Substitutions in a nanobody directed at an IstB-like ATP-binding domain

A lone phenylalanine lies in a mostly helical site otherwise rich in histidines, glutamines and acidic residues. The site belongs to the target, an IstB-like ATP-binding domain-containing protein from Bacillaceae. All structures and outcomes described here were computed, and none was measured.

Target sequence: MMNELMIERLKKLGWYHAAHQLDHLLEDASRDNVSYSEFLNTIVLQEIEYQESQQLEKRMKRAKLPYMKTIHDFDFSFQPSISKKG

Starting nanobody: EVQLVESGGGLVQPGGSLRLSCTTSTSIYLIYTLGWYRQAPGKQRELVASIRALGRTNYADSMKGRFTISRDNARNTVFLEMNNLTTEDTAVYYCNALVYISVRSKTDYWGQGTQVTVSS

The predicted pose of the binder on its target:
Amino acid sequence: MMNELMIERLKKLGWYHAAHQLDHLLEDASRDNVSYSEFLNTIVLQEIEYQESQQLEKRMKRAKLPYMKTIHDFDFSFQPSISKKG
Amino acid sequence: EVQLVESGGGLVQPGGSLRLSCTTSTSIYLIYTLGWYRQAPGKQRELVASIRALGRTNYADSMKGRFTISRDNARNTVFLEMNNLTTEDTAVYYCNALVYISVRSKTDYWGQGTQVTVSS
């Protein structure tokens, strides 16, 4: 199911996570008979969490937190999962 | 990128039980499908169980009734409870996250795996 107009409207609101997931979540909700309330709550919660994570990421980049610890003395043990990949 | 860390594997006797855990670096609300896969030596990786964002679970036919997938959204953790284990369940168990990064583009992220060994 293609919901192109609704996707455009979500993007105009800045709800990019919802726009990316809409078709797939609608298909799942229809298949699984998910209530309208549960579906709407899921979409809204996901967008709230996405936008909060984007705001945090922007603040960390603006503060240059990784660069202030970085280049020569970055502590990879500070974030073990990330340092194991490095 | 989504980082996944499995735990809870180990050695268990036939008929025993284990509970695997997988923590994610991203809120599991943002992950479309969380799943457990396994791979025994010399075999292909196979689906064990999965859970979707809206709560629907899916199990491979051979795992039905013995294994249960669940999640704790507040702790960003997905679980696999395994009961009545046999030697055929010996494998490395992997956590998987499927994420849509755009309307039509998806990607998978994998953990490092946790070993489950069923042996008397």
């Amino acid at each position: 199911m293609m919901n192109e107009l609704m996707i455009e409207r979500l993007k105009k609101l800045g709800w990019y996570h919802a726009a990316h997931q809409l078709d797939h979540l609608l298909e799942d909700a229809s298949r699984d008979n998910v209530s309208y309330s549960e579906f709407l709550n899921t979409i809204v919660l996901q967008e709230i969490e996405y936008q909060e994570s984007q705001q945090l990421e922007k603040r960390m980049k603006r503060a240059k937190l990784p660069y202030m610890k970085t280049i020569h003395d970055f502590d990879f043990s500070f974030q073990p999962s990330i340092s194991k990949k490095g | 990128e989504v980082q996944l860390v499995e735990s809870g594997g180990g050695l268990v006797q036939p008929g025993g039980s284990l509970r695997l855990s997988c923590t994610t670096s991203t809120s599991i609300y943002l992950i479309y499908t969380l799943g457990w896969y396994r791979q025994a030596p010399g075999k292909q990786r196979e689906l064990v169980a999965s859970i979707r964002a809206l709560g629907r679970t899916n199990y491979a036919d051979s795992m039905k009734g013995r294994f249960t997938i669940s999640r704790d959204n507040a702790r960003n953790t997905v679980f696999l409870e395994m009961n009545n284990l046999t030697t055929e369940d010996t494998a490395v168990y992997y956590c998987n996250a499927l994420v849509y990064i755009s309307v039509r583009s998806k990607t998978d992220y994998w953990g490092q795996g946790t070993q489950v060994t069923v042996s008397s």

Residues are numbered sequentially along each chain, without an antibody numbering scheme. Every substitution was made in the binder, and each round was compared with the best design so far.

The first round made Y32→R in CDR1. The tyrosine had no assignable contacts, since the starting design could not be placed reliably on the target. As I read the prediction, this was a non-event for binding. Placement remained uncertain, and the tyrosine was kept.

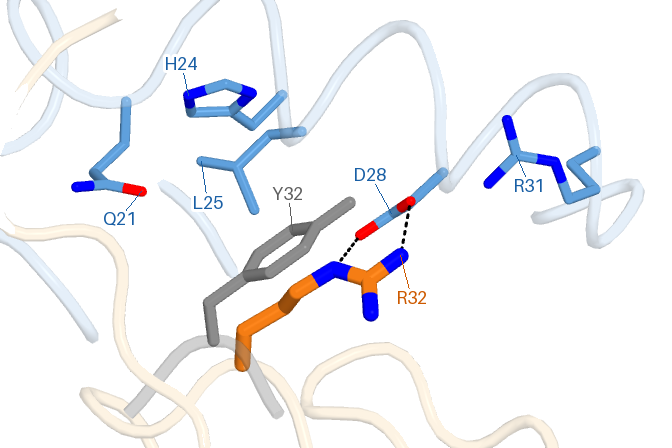
Y32→R near target Q21, H24, L25, D28 and R31, with the old side chain gray, the new one orange and target residues blue. Only one of the repeated predictions is pictured each time, with dashes for its possible hydrogen bonds; the text goes by what most predictions agree on, which may be fewer bonds.

The second round made L30→I, at a CDR1 leucine that likewise lacked known partners. In a word, the predicted effect was neutral. The isomer also gave no dependable pose and was set aside.

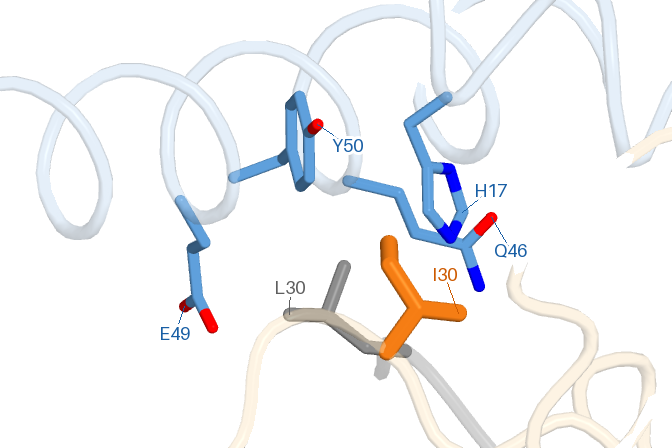
L30→I near target H17, Q46, E49 and Y50.

The third round made Y29→R, replacing another CDR1 residue with no defined contacts. Taken on its own, it appeared to favor binding in the model, and it was carried forward. A credible pose emerged, with R29 resting against target E49, forming a salt bridge to it and making a backbone hydrogen bond with target Q46. Pairing opposite charges probably helped to anchor the loop.

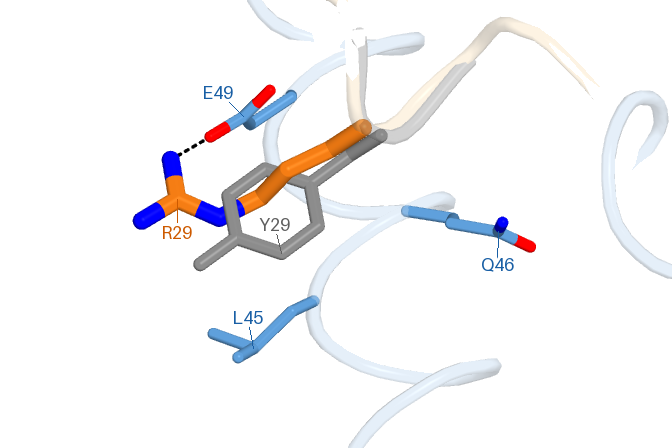
Y29→R beside target L45, Q46 and E49.

The fourth round made L30→Y, where the leucine now lay against target H17, Q46 and Y50. The variant showed greatly reduced predicted binding and was discarded. No reliable pose survived, perhaps because a rigid ring was too large for the space.

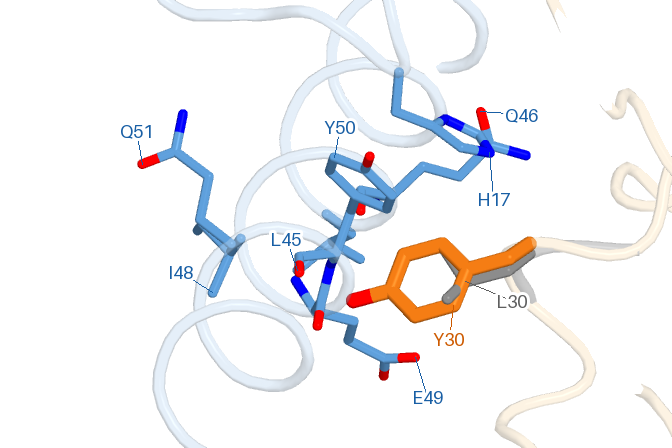
L30→Y, laid onto the earlier design's pose, with target H17, Q46, E49, Y50 and neighbors.

The fifth round combined L30→Y + Y32→P + R52→F. Besides the leucine's contacts, Y32 touched target H24 and D28 and hydrogen-bonded to the latter, while R52 in CDR2 formed a salt bridge with D28 near the like-charged target R31. The combination was predicted to weaken binding severely and was dropped. The pose again became uncertain. L30→Y had done that alone, so little could be learned about the other two.

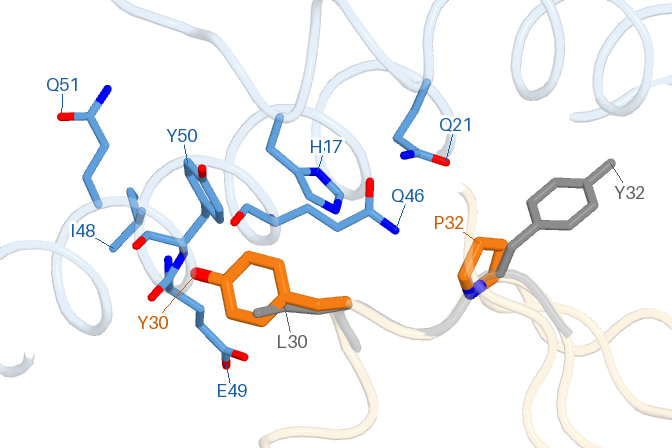
L30→Y + Y32→P, laid onto the earlier design's pose, with target H17, Q21, Q46, E49, Y50 and neighbors.

The sixth round made L54→F in CDR2, where the leucine contacted target L25, D28, A29 and T42. With this substitution, predicted affinity climbed, and it was retained. The ring kept those partners and also reached target V34 and F39, probably covering this largely nonpolar patch more completely.

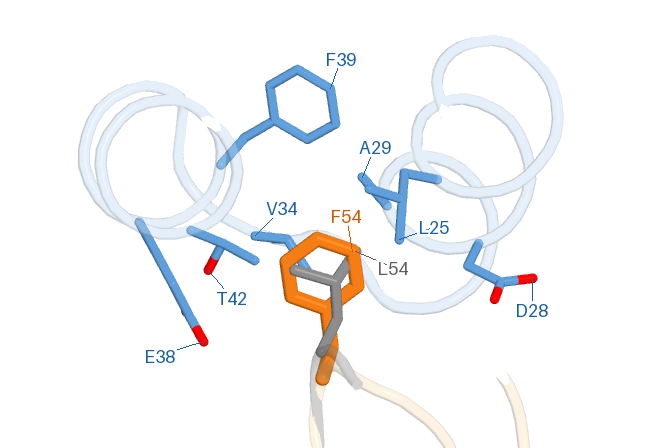
L54→F among target L25, D28, A29, V34, E38, F39 and T42.

The seventh round combined L30→I + V103→S + T107→V. L30 lay against target H17, Q46, E49 and Y50, with a backbone hydrogen bond to H17. In CDR3, V103 touched target I7, and T107 had no lasting partner. I read the set as a predicted gain for binding, and all three were kept. I30 preserved the hydrogen bond and the packing except against H17, S103 exchanged the I7 contact for a backbone hydrogen bond with target H24, and V107 stayed unengaged. The new bond may have helped, but no substitution was isolated in this background.

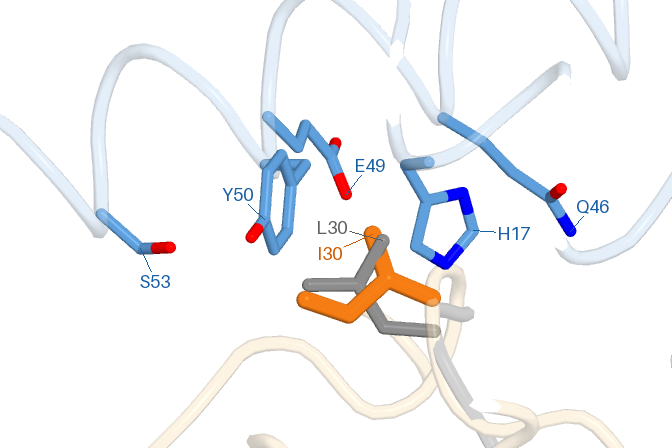
L30→I with target H17, Q46, E49, Y50 and S53.

The eighth round made V99→I + R104→S in CDR3. The valine only grazed target Q21, and the arginine made no persistent contact. The prediction, in a word, was better, and both were adopted. I99 brushed target H17 and Q21, S104 found no partner, and binder R56 came close to the like-charged target R31. These contacts did not explain the gain.

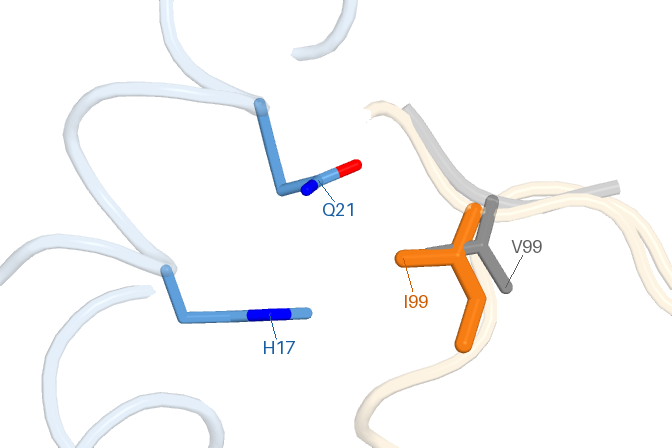
V99→I near target H17 and Q21.

The ninth round made R29→H. The arginine lay along target L45 and E49, with its salt bridge to E49 and backbone bond to Q46. By itself, the substitution appeared to disfavor binding in the model, so arginine stayed. Histidine kept the packing and backbone bond but lost the salt bridge. Together with the third round, this suggested that the position needed a positive charge, which a mostly neutral histidine would not supply.

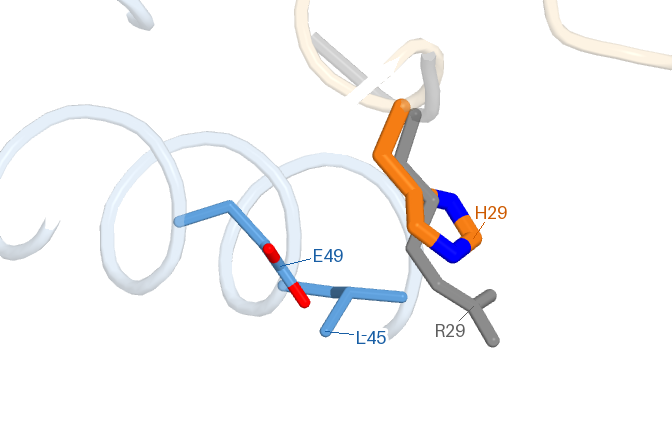
R29→H beside target L45 and E49.

The tenth round made R52→H, at the arginine paired with target D28 and close to target R31. The variant showed reduced predicted binding and was not kept. H52 made no sustained contact, and the pose shifted: binder Y32 gained contacts with target Q21 and the backbone of H24 and L25, while binder S27 lost its packing against target E49. Either the missing salt bridge or the rearrangement could have been responsible.

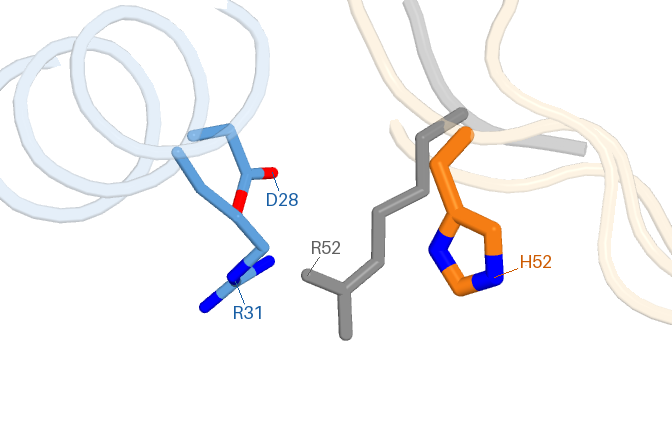
R52→H near target D28 and R31.

The eleventh round made I31→F in CDR1, where the isoleucine had no steady partner. It was predicted to strengthen binding and was carried forward. The ring scarcely reached target Q46, but binder R29 now packed against Q46 in place of binder I30, and binder I99 settled against target H17. The benefit was plausibly indirect, arising from how the neighboring residues were seated.

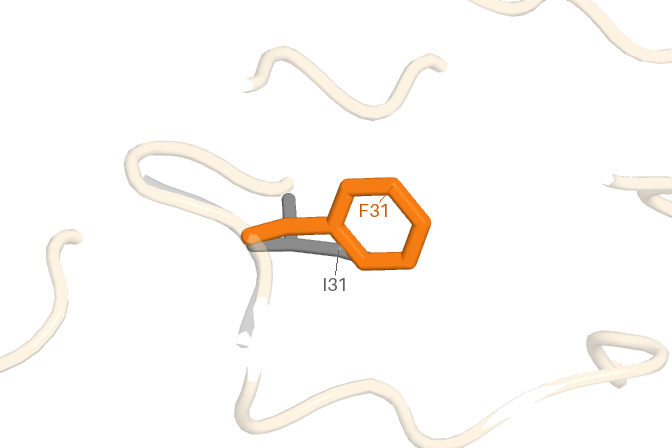
I31→F, with no target residue close enough to be drawn.

The twelfth round made R52→A, again at the arginine bridging to target D28. Predicted affinity was essentially preserved, and the best design so far stood. Alanine made no lasting contact, so the salt bridge seemed dispensable, perhaps because repulsion from target R31 offset it. The penalty for histidine therefore more likely reflected the shifted pose.

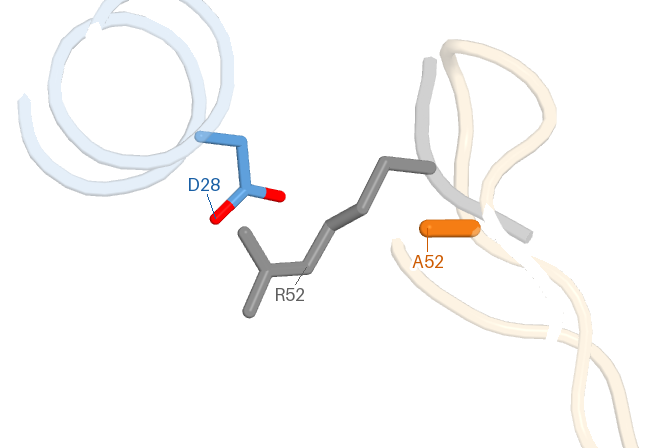
R52→A near target D28.

The thirteenth round made I30→K. The isoleucine touched target H17, E49 and Y50 and kept its backbone bond to H17. I read this as a predicted loss for binding, and isoleucine remained. Lysine added a hydrogen bond to target S53 but gave up packing against E49 without forming a salt bridge, and binder R29 lost its packing against target Q46. With tyrosine also disfavored, the position seemed to suit a compact aliphatic side chain.

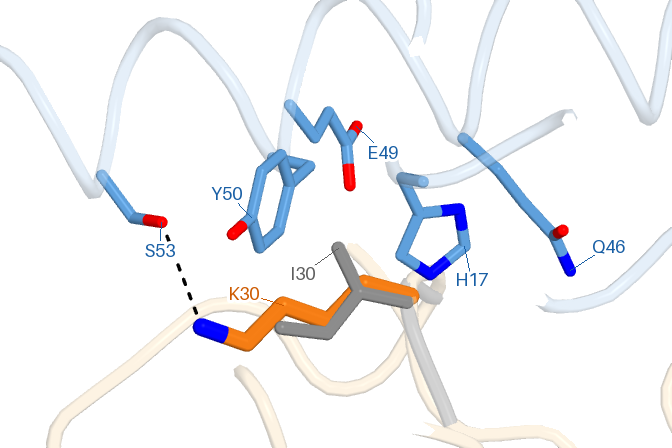
I30→K with target H17, Q46, E49, Y50 and S53.

The fourteenth round combined R52→Y + Y100→Q + I101→H. R52 paired with target D28. In CDR3, Y100 rested on target H24, and Y100 and I101 made backbone hydrogen bonds with target Q21 and H20, respectively. The predicted result was far worse, and the set was rejected. Both backbone bonds persisted, but Q100 packed against H20 instead of H24, and Y52 only skimmed D28. The pose shifted, costing binder Y32 its hydrogen bond to D28 and its packing on target L25, and binder R29 its packing on target Q46. No single substitution could be blamed.

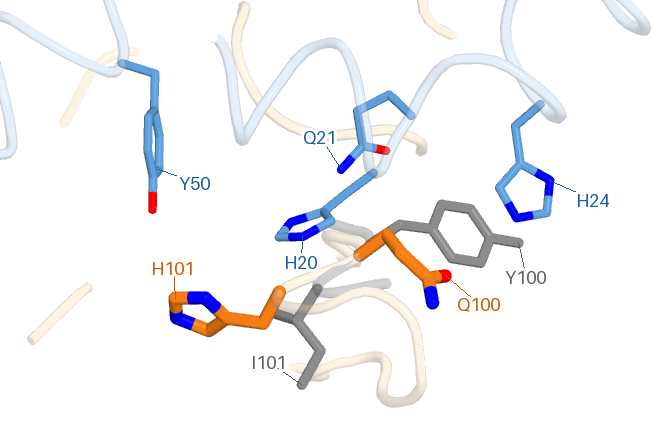
Y100→Q + I101→H with target H20, Q21, H24 and Y50.

The fifteenth round made I99→E + Y100→R, replacing residues that rested on target H17 and H24, respectively. Taken together, they appeared to disfavor binding strongly in the model, and neither was kept. E99 left H17 and only grazed target Y50, while R100 packed against target Q21 and H24 and retained the backbone bond. Placing charges at these packing positions may have been costly, although their effects were not separated.

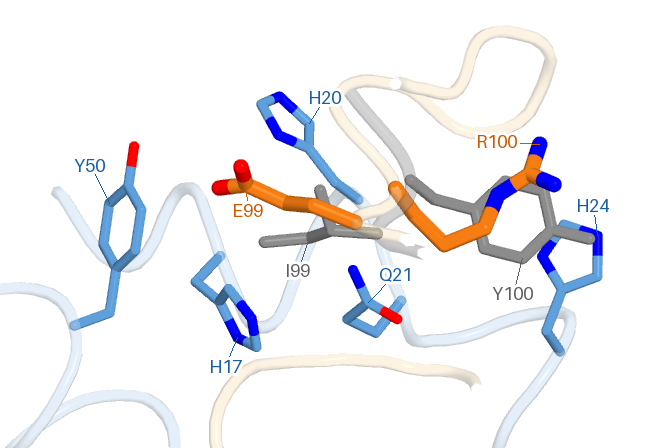
I99→E + Y100→R with target H17, H20, Q21, H24 and Y50.

The sixteenth round made R56→F in CDR2. The arginine lay against target D32 and formed a salt bridge with it, despite the nearby target R31. The variant showed reduced predicted binding, so arginine was retained. Phenylalanine still touched D32 but could not pair with its charge, which probably outweighed any relief from repulsion.

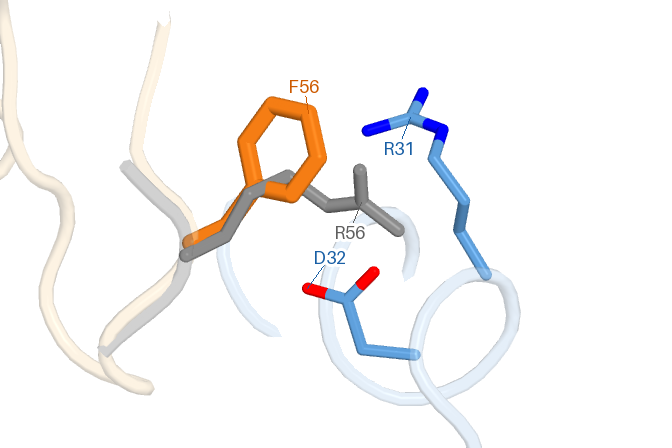
R56→F beside target R31 and D32.

The best design overall was that of the eleventh round, carrying Y29→R + L30→I + I31→F + L54→F + V99→I + V103→S + R104→S + T107→V. It had a confidently modelled interface and was predicted to bind far better than the start.

Final nanobody: EVQLVESGGGLVQPGGSLRLSCTTSTSIRIFYTLGWYRQAPGKQRELVASIRAFGRTNYADSMKGRFTISRDNARNTVFLEMNNLTTEDTAVYYCNALIYISSSSKVDYWGQGTQVTVSS

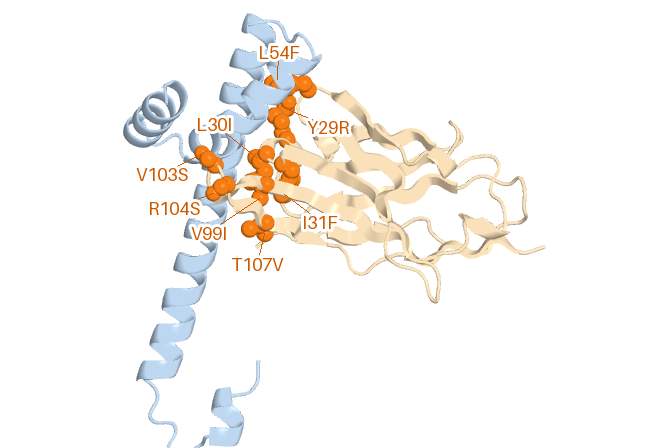
The final complex, with the target pale blue, the binder pale orange and side chains that differ from the start as orange spheres.

The predictions favored a binder with arginines at positions 29 and 56, facing target E49 and D32, and phenylalanine at 54, covering the patch around target L25, V34 and F39. Position 30 suited leucine or isoleucine against target H17 and Y50, and phenylalanine was preferred to isoleucine at 31. Binder Y32 against target H24, L25 and D28, I99 on H17 and Y100 on H24 completed the interface, along with CDR3 backbone bonds to target H20, Q21 and H24, though these roles rested on modelled contacts without clean individual tests. Position 52 accepted arginine or alanine. The predictions argued against tyrosine or lysine at 30, histidine at 52, giving up the charge at 29 or 56, and introducing charges at 99 and 100 together.